The target was the flagellar protein FliT from a Pseudomonadota bacterium.

Target sequence: MRGGINGTGDAEMGAEVLNLYESIADASARMLAAARRGDWDALIEAEKECARRVERLKAQRVDGPLGDEIDRRRRDIILTVLEHDAEIRELTQPWMARLEWLLNAAAAGRRVEQAYR

Starting nanobody, numbered sequentially along the chain: QVQLQESGGGTVQPGGSLKLSCSAAPELFGRSNLLGWFRQAPGQEREFVAGILGFFNGTYYADSVKGRFTISRDNAMNAVYLQMNSVKAEDTAVYYCAAAKLRMNGGLNVEFDYWGQGTQVTVSS

In silico complex, binder last:
Amino acid sequence: MRGGINGTGDAEMGAEVLNLYESIADASARMLAAARRGDWDALIEAEKECARRVERLKAQRVDGPLGDEIDRRRRDIILTVLEHDAEIRELTQPWMARLEWLLNAAAAGRRVEQAYR
Amino acid sequence: QVQLQESGGGTVQPGGSLKLSCSAAPELFGRSNLLGWFRQAPGQEREFVAGILGFFNGTYYADSVKGRFTISRDNAMNAVYLQMNSVKAEDTAVYYCAAAKLRMNGGLNVEFDYWGQGTQVTVSS
């Protein structure tokens, strides 16, 4: 059952919120693509954009239902982003562990780069 | 203006606690930046203590401090903290805040190009 109906204002808010969710999904997909190809610069840039878009969404402060179709689409997008996040974390874990090893092995002030080259 | 500045050093009894702070320039809080702490005792090489990475808020600890020290960051205050618990005599050192930009071009590349002036921690009875 739909909550609160206040005419045109609710419809405009729903469309704007959905556009924000779609833009977050797009940034999340770019993050996943970058992670799959090992492109850390692209992953960092896509994550920055995703975070910026999430902050814009939070500023809307929309917590309640927006209509059946919009709510379903929003839910689908959230699930997609969560799936992307899980894979990104799995893809990045090996080199996070490698970084920990390098930091513990390096003398202070030495470049850790030589441990790979 | 300095890019990294430590505070909170002092004397603490063995088994006690001390919290160090590092004020860092905002540009050092990027997602690819690793902020951390090193220490140097007299006659010793400077050694890694703890680090925190902007991306995923990953934390890293030297084996000698795991379970005793905790690193954290406060982006609103542009600050990094080292909570030192259960301190031991071997923790006596000058503690330095440091920052590196993490690069993956051609492999994992970590260069600590930014350093604070250091703050003394002395563990004594």

All structures and binding outcomes described here were predicted computationally, not measured.

The first mutant, F55I/F56V, replaced two aromatic residues in the binder's CDR2. F55 had rested against target W40, L43, I44 and E47, and F56 against target I88 and R89. Binding was predicted to be impaired. No reliable pose emerged, though the smaller, branched side chains plausibly covered these helical surfaces less well.

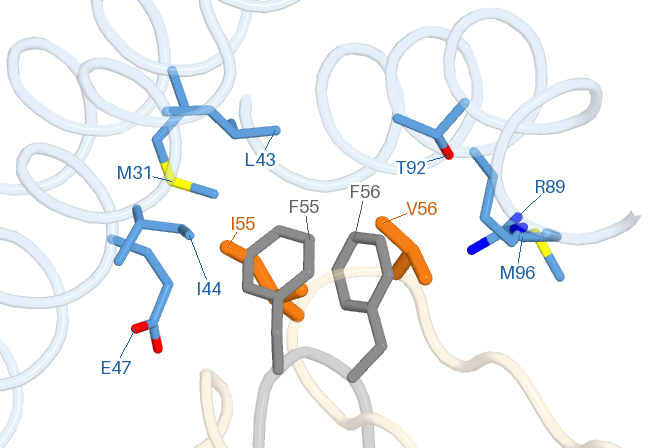
F55I/F56V near target L43, I44, E47 and R89, with old side chains in gray, new ones in orange and target residues in blue. The close-ups each come from a single predicted structure, whose polar contacts are dashed; the discussion ignores those that don't recur across predictions.

L35I/F56G altered binder L35, which had no stable contact, and removed the ring facing target I88 and R89. The pair was predicted to weaken binding. The complex could not be modelled with confidence; loss of the ring was a likely cause, but was not tested alone.

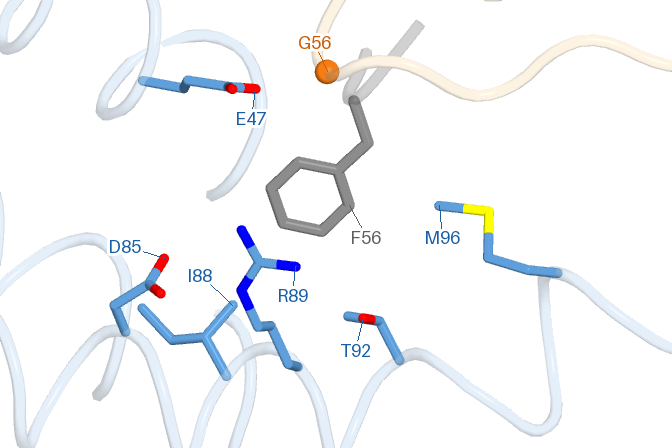
F56G beside target D85, I88 and R89.

F55H/L102I exchanged the ring lying on target W40, L43, I44 and E47, along with a CDR3 leucine touching target L99. Next to the starting design, this mutant was expected to bind about equally well, and it was not retained. In a shifted pose, I102 still met target L99, while H55 touched target I44 and K48 and hydrogen-bonded to E47. That bond may have offset the lost salt bridge between binder R31 and target E47.

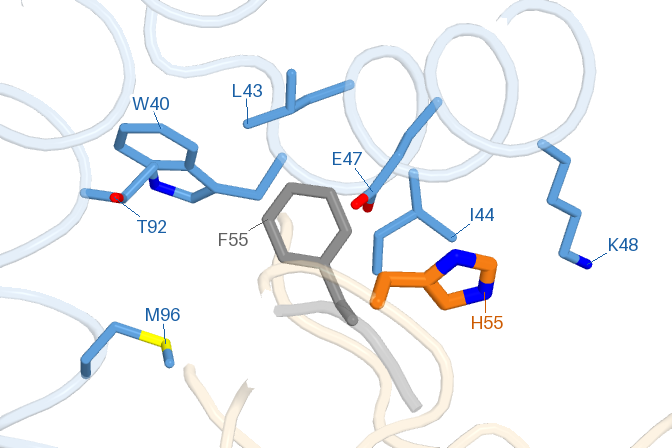
F55H among target W40, I44, E47 and K48.

M104L/G106L changed a CDR3 methionine that contacted target W40 and W95, and a glycine with no regular partner. Predicted binding was poorer. The pose moved, L104 reached only W40, and binder F55 lost that same tryptophan. A shorter, branched side chain may have been unable to span both indole rings, although replacing the glycine could also have strained the loop.

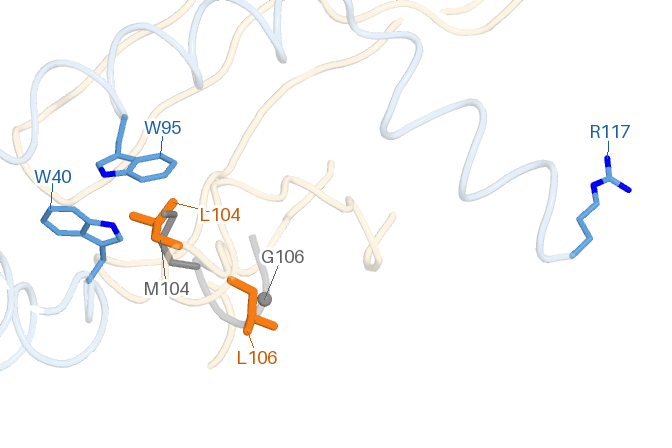
M104L/G106L with target W40, W95 and R117.

F56Y/Y60H/V110F involved three binder sites: F56 lay against target I88 and R89, Y60 against target L99, E100 and L103, and V110 against target V112, with which it shared a backbone hydrogen bond. These substitutions made computed binding far worse. Without a dependable pose, the contacts could not show which was responsible.

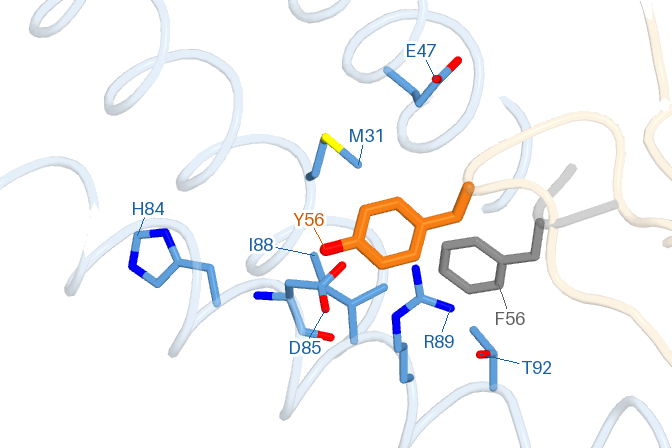
F56Y near target H84, D85, I88 and R89.

S32G/F56Y/M104F combined the same tyrosine, facing target I88 and R89, with changes to binder S32, which lacked a stable contact, and M104, which touched target W40 and W95. Next to the starting design, it was predicted to bind better, and it became the best design so far. Y56 kept its neighbours and added a hydrogen bond to target D85, F104 met both tryptophans, and G32 grazed target W40 and I44. The added hydroxyl and aromatic packing could each have helped. The result also suggested that Y60H or V110F had harmed the preceding mutant.

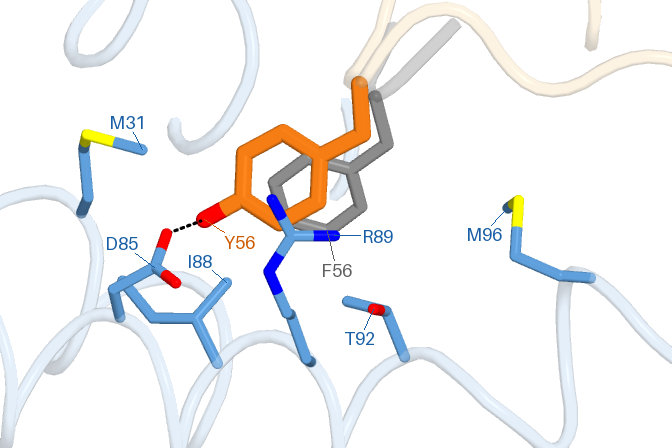
F56Y beside target M31, D85, I88 and R89.

On this new background came F55Y/F104V/V110A. Binder F55 had contacted target W40, L43, I44, E47 and T92, F104 the two tryptophans, and V110, only lightly, target L99, L102 and L103. Modelled binding was severely impaired. The binder shifted, leaving Y55 with only target E47, V104 with W40 and A110 brushing L99, and the bond to target D85 disappeared. The likely cause was a broad loss of hydrophobic contact.

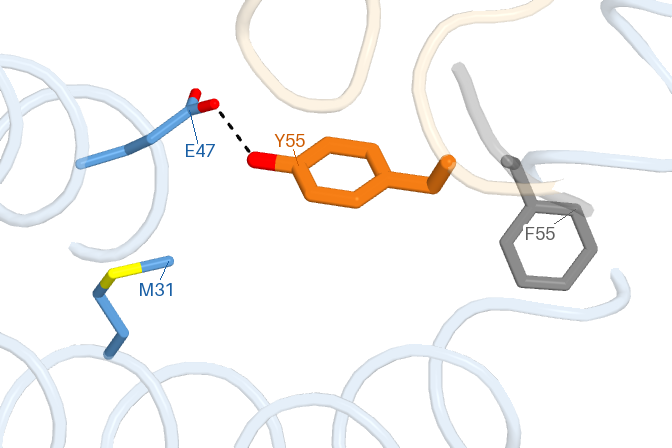
F55Y near target M31 and E47, with the old binder superimposed on the new pose.

L108G/E111D removed a binder side chain lying along target R98, L99 and L102, and shortened a glutamate that scarcely reached target R111. The changes were predicted to make the nanobody bind worse. In the altered pose, D111 formed a salt bridge with target R111, but G108 held no contact. The ion pair apparently did not compensate for the missing leucine.

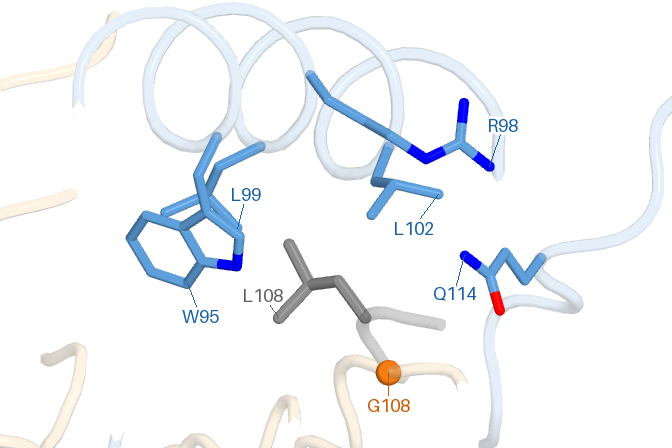
L108G facing target R98, L99 and L102.

Y56D/N109D replaced the tyrosine that engaged target D85, I88 and R89, and an asparagine without a stable partner. Next to the best design so far, the mutant was expected to bind less well. D56 only brushed target M96, D109 found no partner, and binder F55 lost target E47. A short carboxylate probably suited neither the nonpolar I88 nor the acidic D85 of the target.

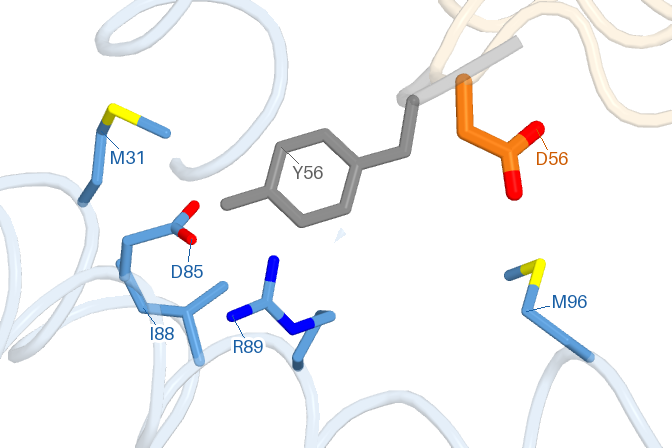
Y56D with target D85, I88, R89 and M96.

G30S/G107T gave side chains to two binder glycines, in CDR1 and CDR3, neither of which had consistently touched the target. Predicted binding improved, and both substitutions were carried forward. S30 grazed target I44, while T107 and the backbone of binder L108 hydrogen-bonded to target R98. Binder L53 gained target W40, and F104 traded W40 for target G38. The bonds to arginine may have steadied CDR3, although the two substitutions were not separated.

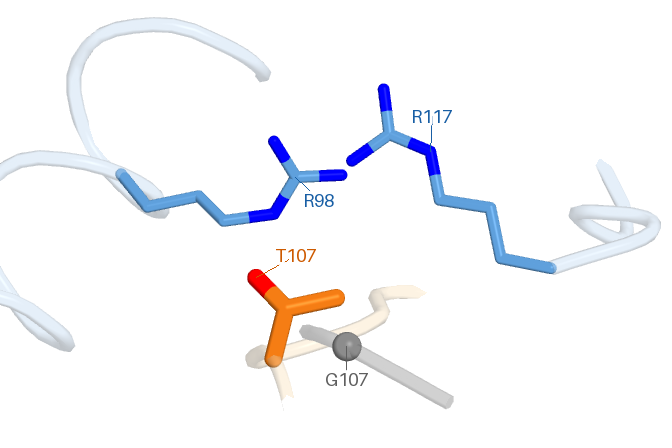
G107T beside target R98 and R117.

L34R/Y60F changed two binder residues that shared target L103, with Y60 also touching target L99 and E100. The pair made predicted binding far weaker, and no trustworthy pose was obtained. Placing a charged arginine against a leucine was the more plausible chemical explanation.

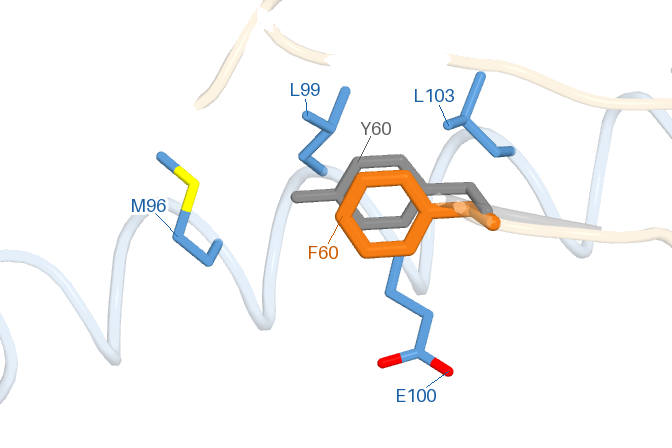
Y60F near target M96, L99, E100 and L103, with the mutant superimposed on the earlier design's pose.

G32I/F104Q replaced a glycine whose backbone now hydrogen-bonded to target W40, and the ring contacting target G38 and W95. Compared with the best design so far, modelled binding was worse. Q104 reached both target tryptophans, but I32 made no lasting contact, and in the shifted pose binder R31 lost target E47 and binder L34 lost target L103. Bulk at position 32 may have displaced CDR1, and a polar amide may have matched the tryptophans less well.

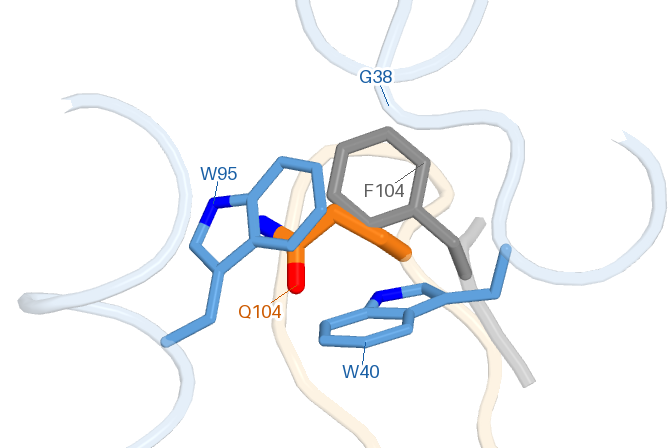
F104Q among target G38, W40 and W95.

G58P/Y60F placed proline at a CDR2 position with no stable contact and removed the hydroxyl from the ring on target L99, E100 and L103. Binding was computed to improve, making this the best design so far. F60 kept those partners and added target M96, which P58 also grazed. Binder F104 regained target W40, although the backbone bond to target R98 and the contact of binder V110 with target L102 were lost. Proline may have stiffened the loop while phenylalanine suited the largely nonpolar helix face. Since Y60F was tolerated here, L34R probably explained the earlier setback.

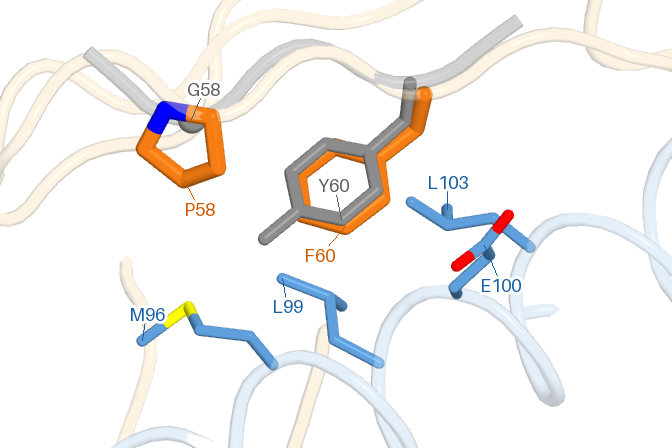
G58P/Y60F alongside target M96, L99, E100 and L103.

In G32L/Y56R/N109E, the replaced tyrosine had contacted target M31, I88 and R89 and bonded to D85. Binder G32 had lightly touched target W40 and I44, and N109 target A115. The substitutions were predicted to weaken binding greatly. R56 formed salt bridges with target E47 and D85 but lay near the like charge of R89, as E109 did near target E113. L32 found no partner, and binder R31 and L34 again lost their contacts. Repulsion, the missing ring and a disturbed CDR1 probably outweighed the new ion pairs.

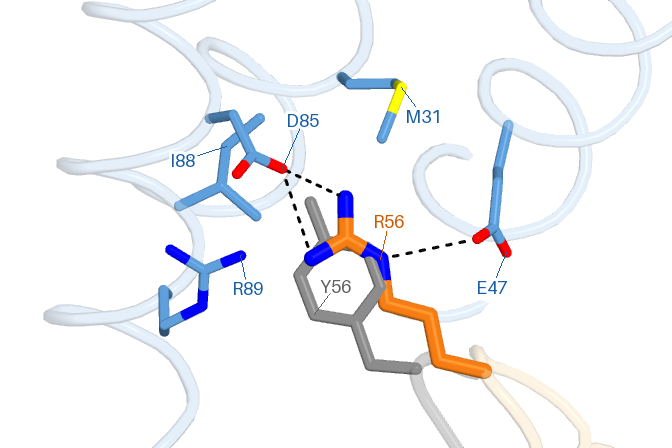
Y56R among target E47, D85, I88 and R89.

S30T/Y56V/L108S altered the same tyrosine, a serine at the edge of target I44 and K48, and the leucine along target R98, L99 and L102. Next to the best design so far, this mutant was expected to bind far worse. The pose changed, T30 and V56 held no contacts, and S108 merely skimmed target R98, L102 and Y116. Shrinking two large interface residues together was the likely reason.

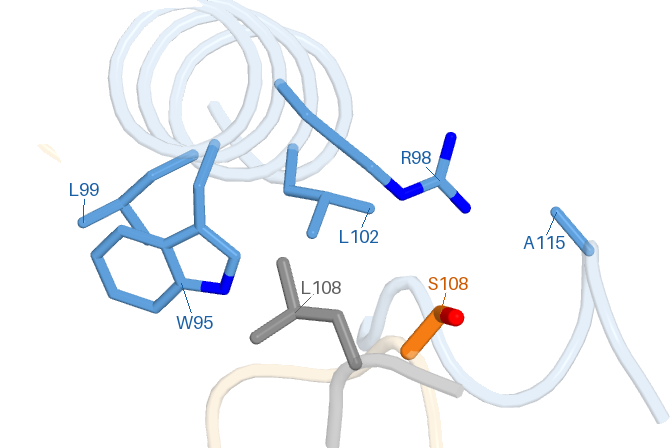
L108S facing target R98, L99 and L102.

R31K/L53M/Y56V changed the arginine paired with target E47, the leucine against target W40 and M96, and the tyrosine at target M31, D85, I88 and R89. Predicted binding was greatly impaired. K31 and M53 preserved their predecessors' contacts, whereas V56 kept only target R89. This pointed to the loss of tyrosine, without isolating it.

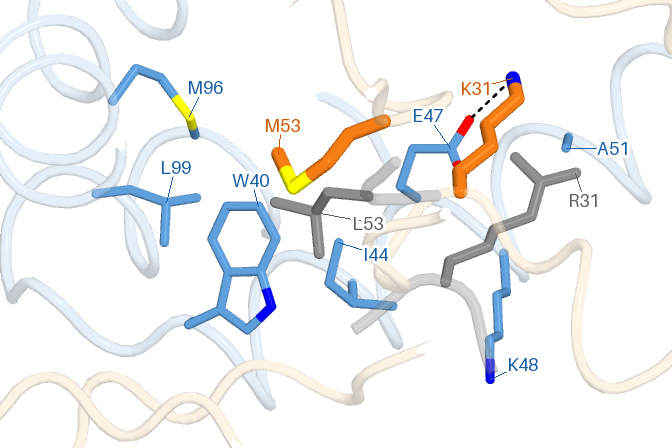
R31K/L53M near target W40, E47 and M96.

R31Y/L34Y put tyrosines at the CDR1 positions that formed the salt bridge to target E47 and touched target L103. The pair made modelled binding worse. Y34 still met L103 in a shifted pose, but Y31 had no stable partner, and binder F48 exchanged target A106 for N104. Removal of the charge facing target E47 probably contributed.

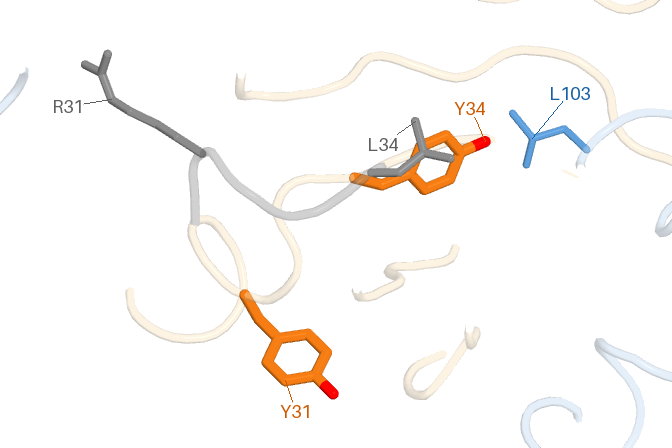
R31Y/L34Y with target L103, the old binder superimposed on the new pose.

The best design overall carried G30S/S32G/F56Y/G58P/Y60F/M104F/G107T. It was predicted to bind far better than the starting nanobody, with moderate confidence in the modelled interface.

Final sequence: QVQLQESGGGTVQPGGSLKLSCSAAPELFSRGNLLGWFRQAPGQEREFVAGILGFYNPTFYADSVKGRFTISRDNAMNAVYLQMNSVKAEDTAVYYCAAAKLRFNGTLNVEFDYWGQGTQVTVSS

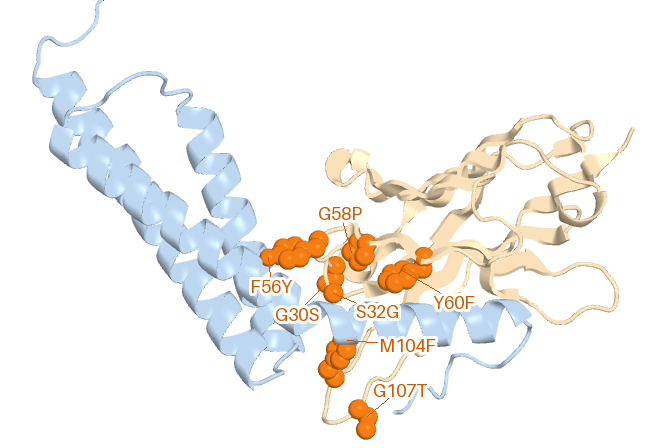
The final complex, with the target in pale blue, the binder in pale orange and side chains differing from the start as orange spheres.

Taken together, the predictions favored aromatic and aliphatic coverage of the FliT helices, supported by a few polar bonds. In CDR2, this meant F55 against target W40, L43 and I44, Y56 joining ring contacts to a hydrogen bond with target D85, and F60 along target M96, L99 and L103, with L53 on target W40 and M96 and proline at 58. In CDR3, they favored F104 across target W40 and W95, a small polar residue at 107, and L108 along target R98, L99 and L102. CDR1 fared best with a positive charge at 31 facing target E47, glycine at 32 and leucine at 34 against target L103.

The predictions disfavored mutants with small or charged residues at binder position 56, smaller side chains at 108, leucine, valine or glutamine at 104, bulk at 32 or charge at 34. New salt bridges did not rescue those that gave up hydrophobic contact. Because every mutant combined substitutions, these preferences for individual positions remained inferences.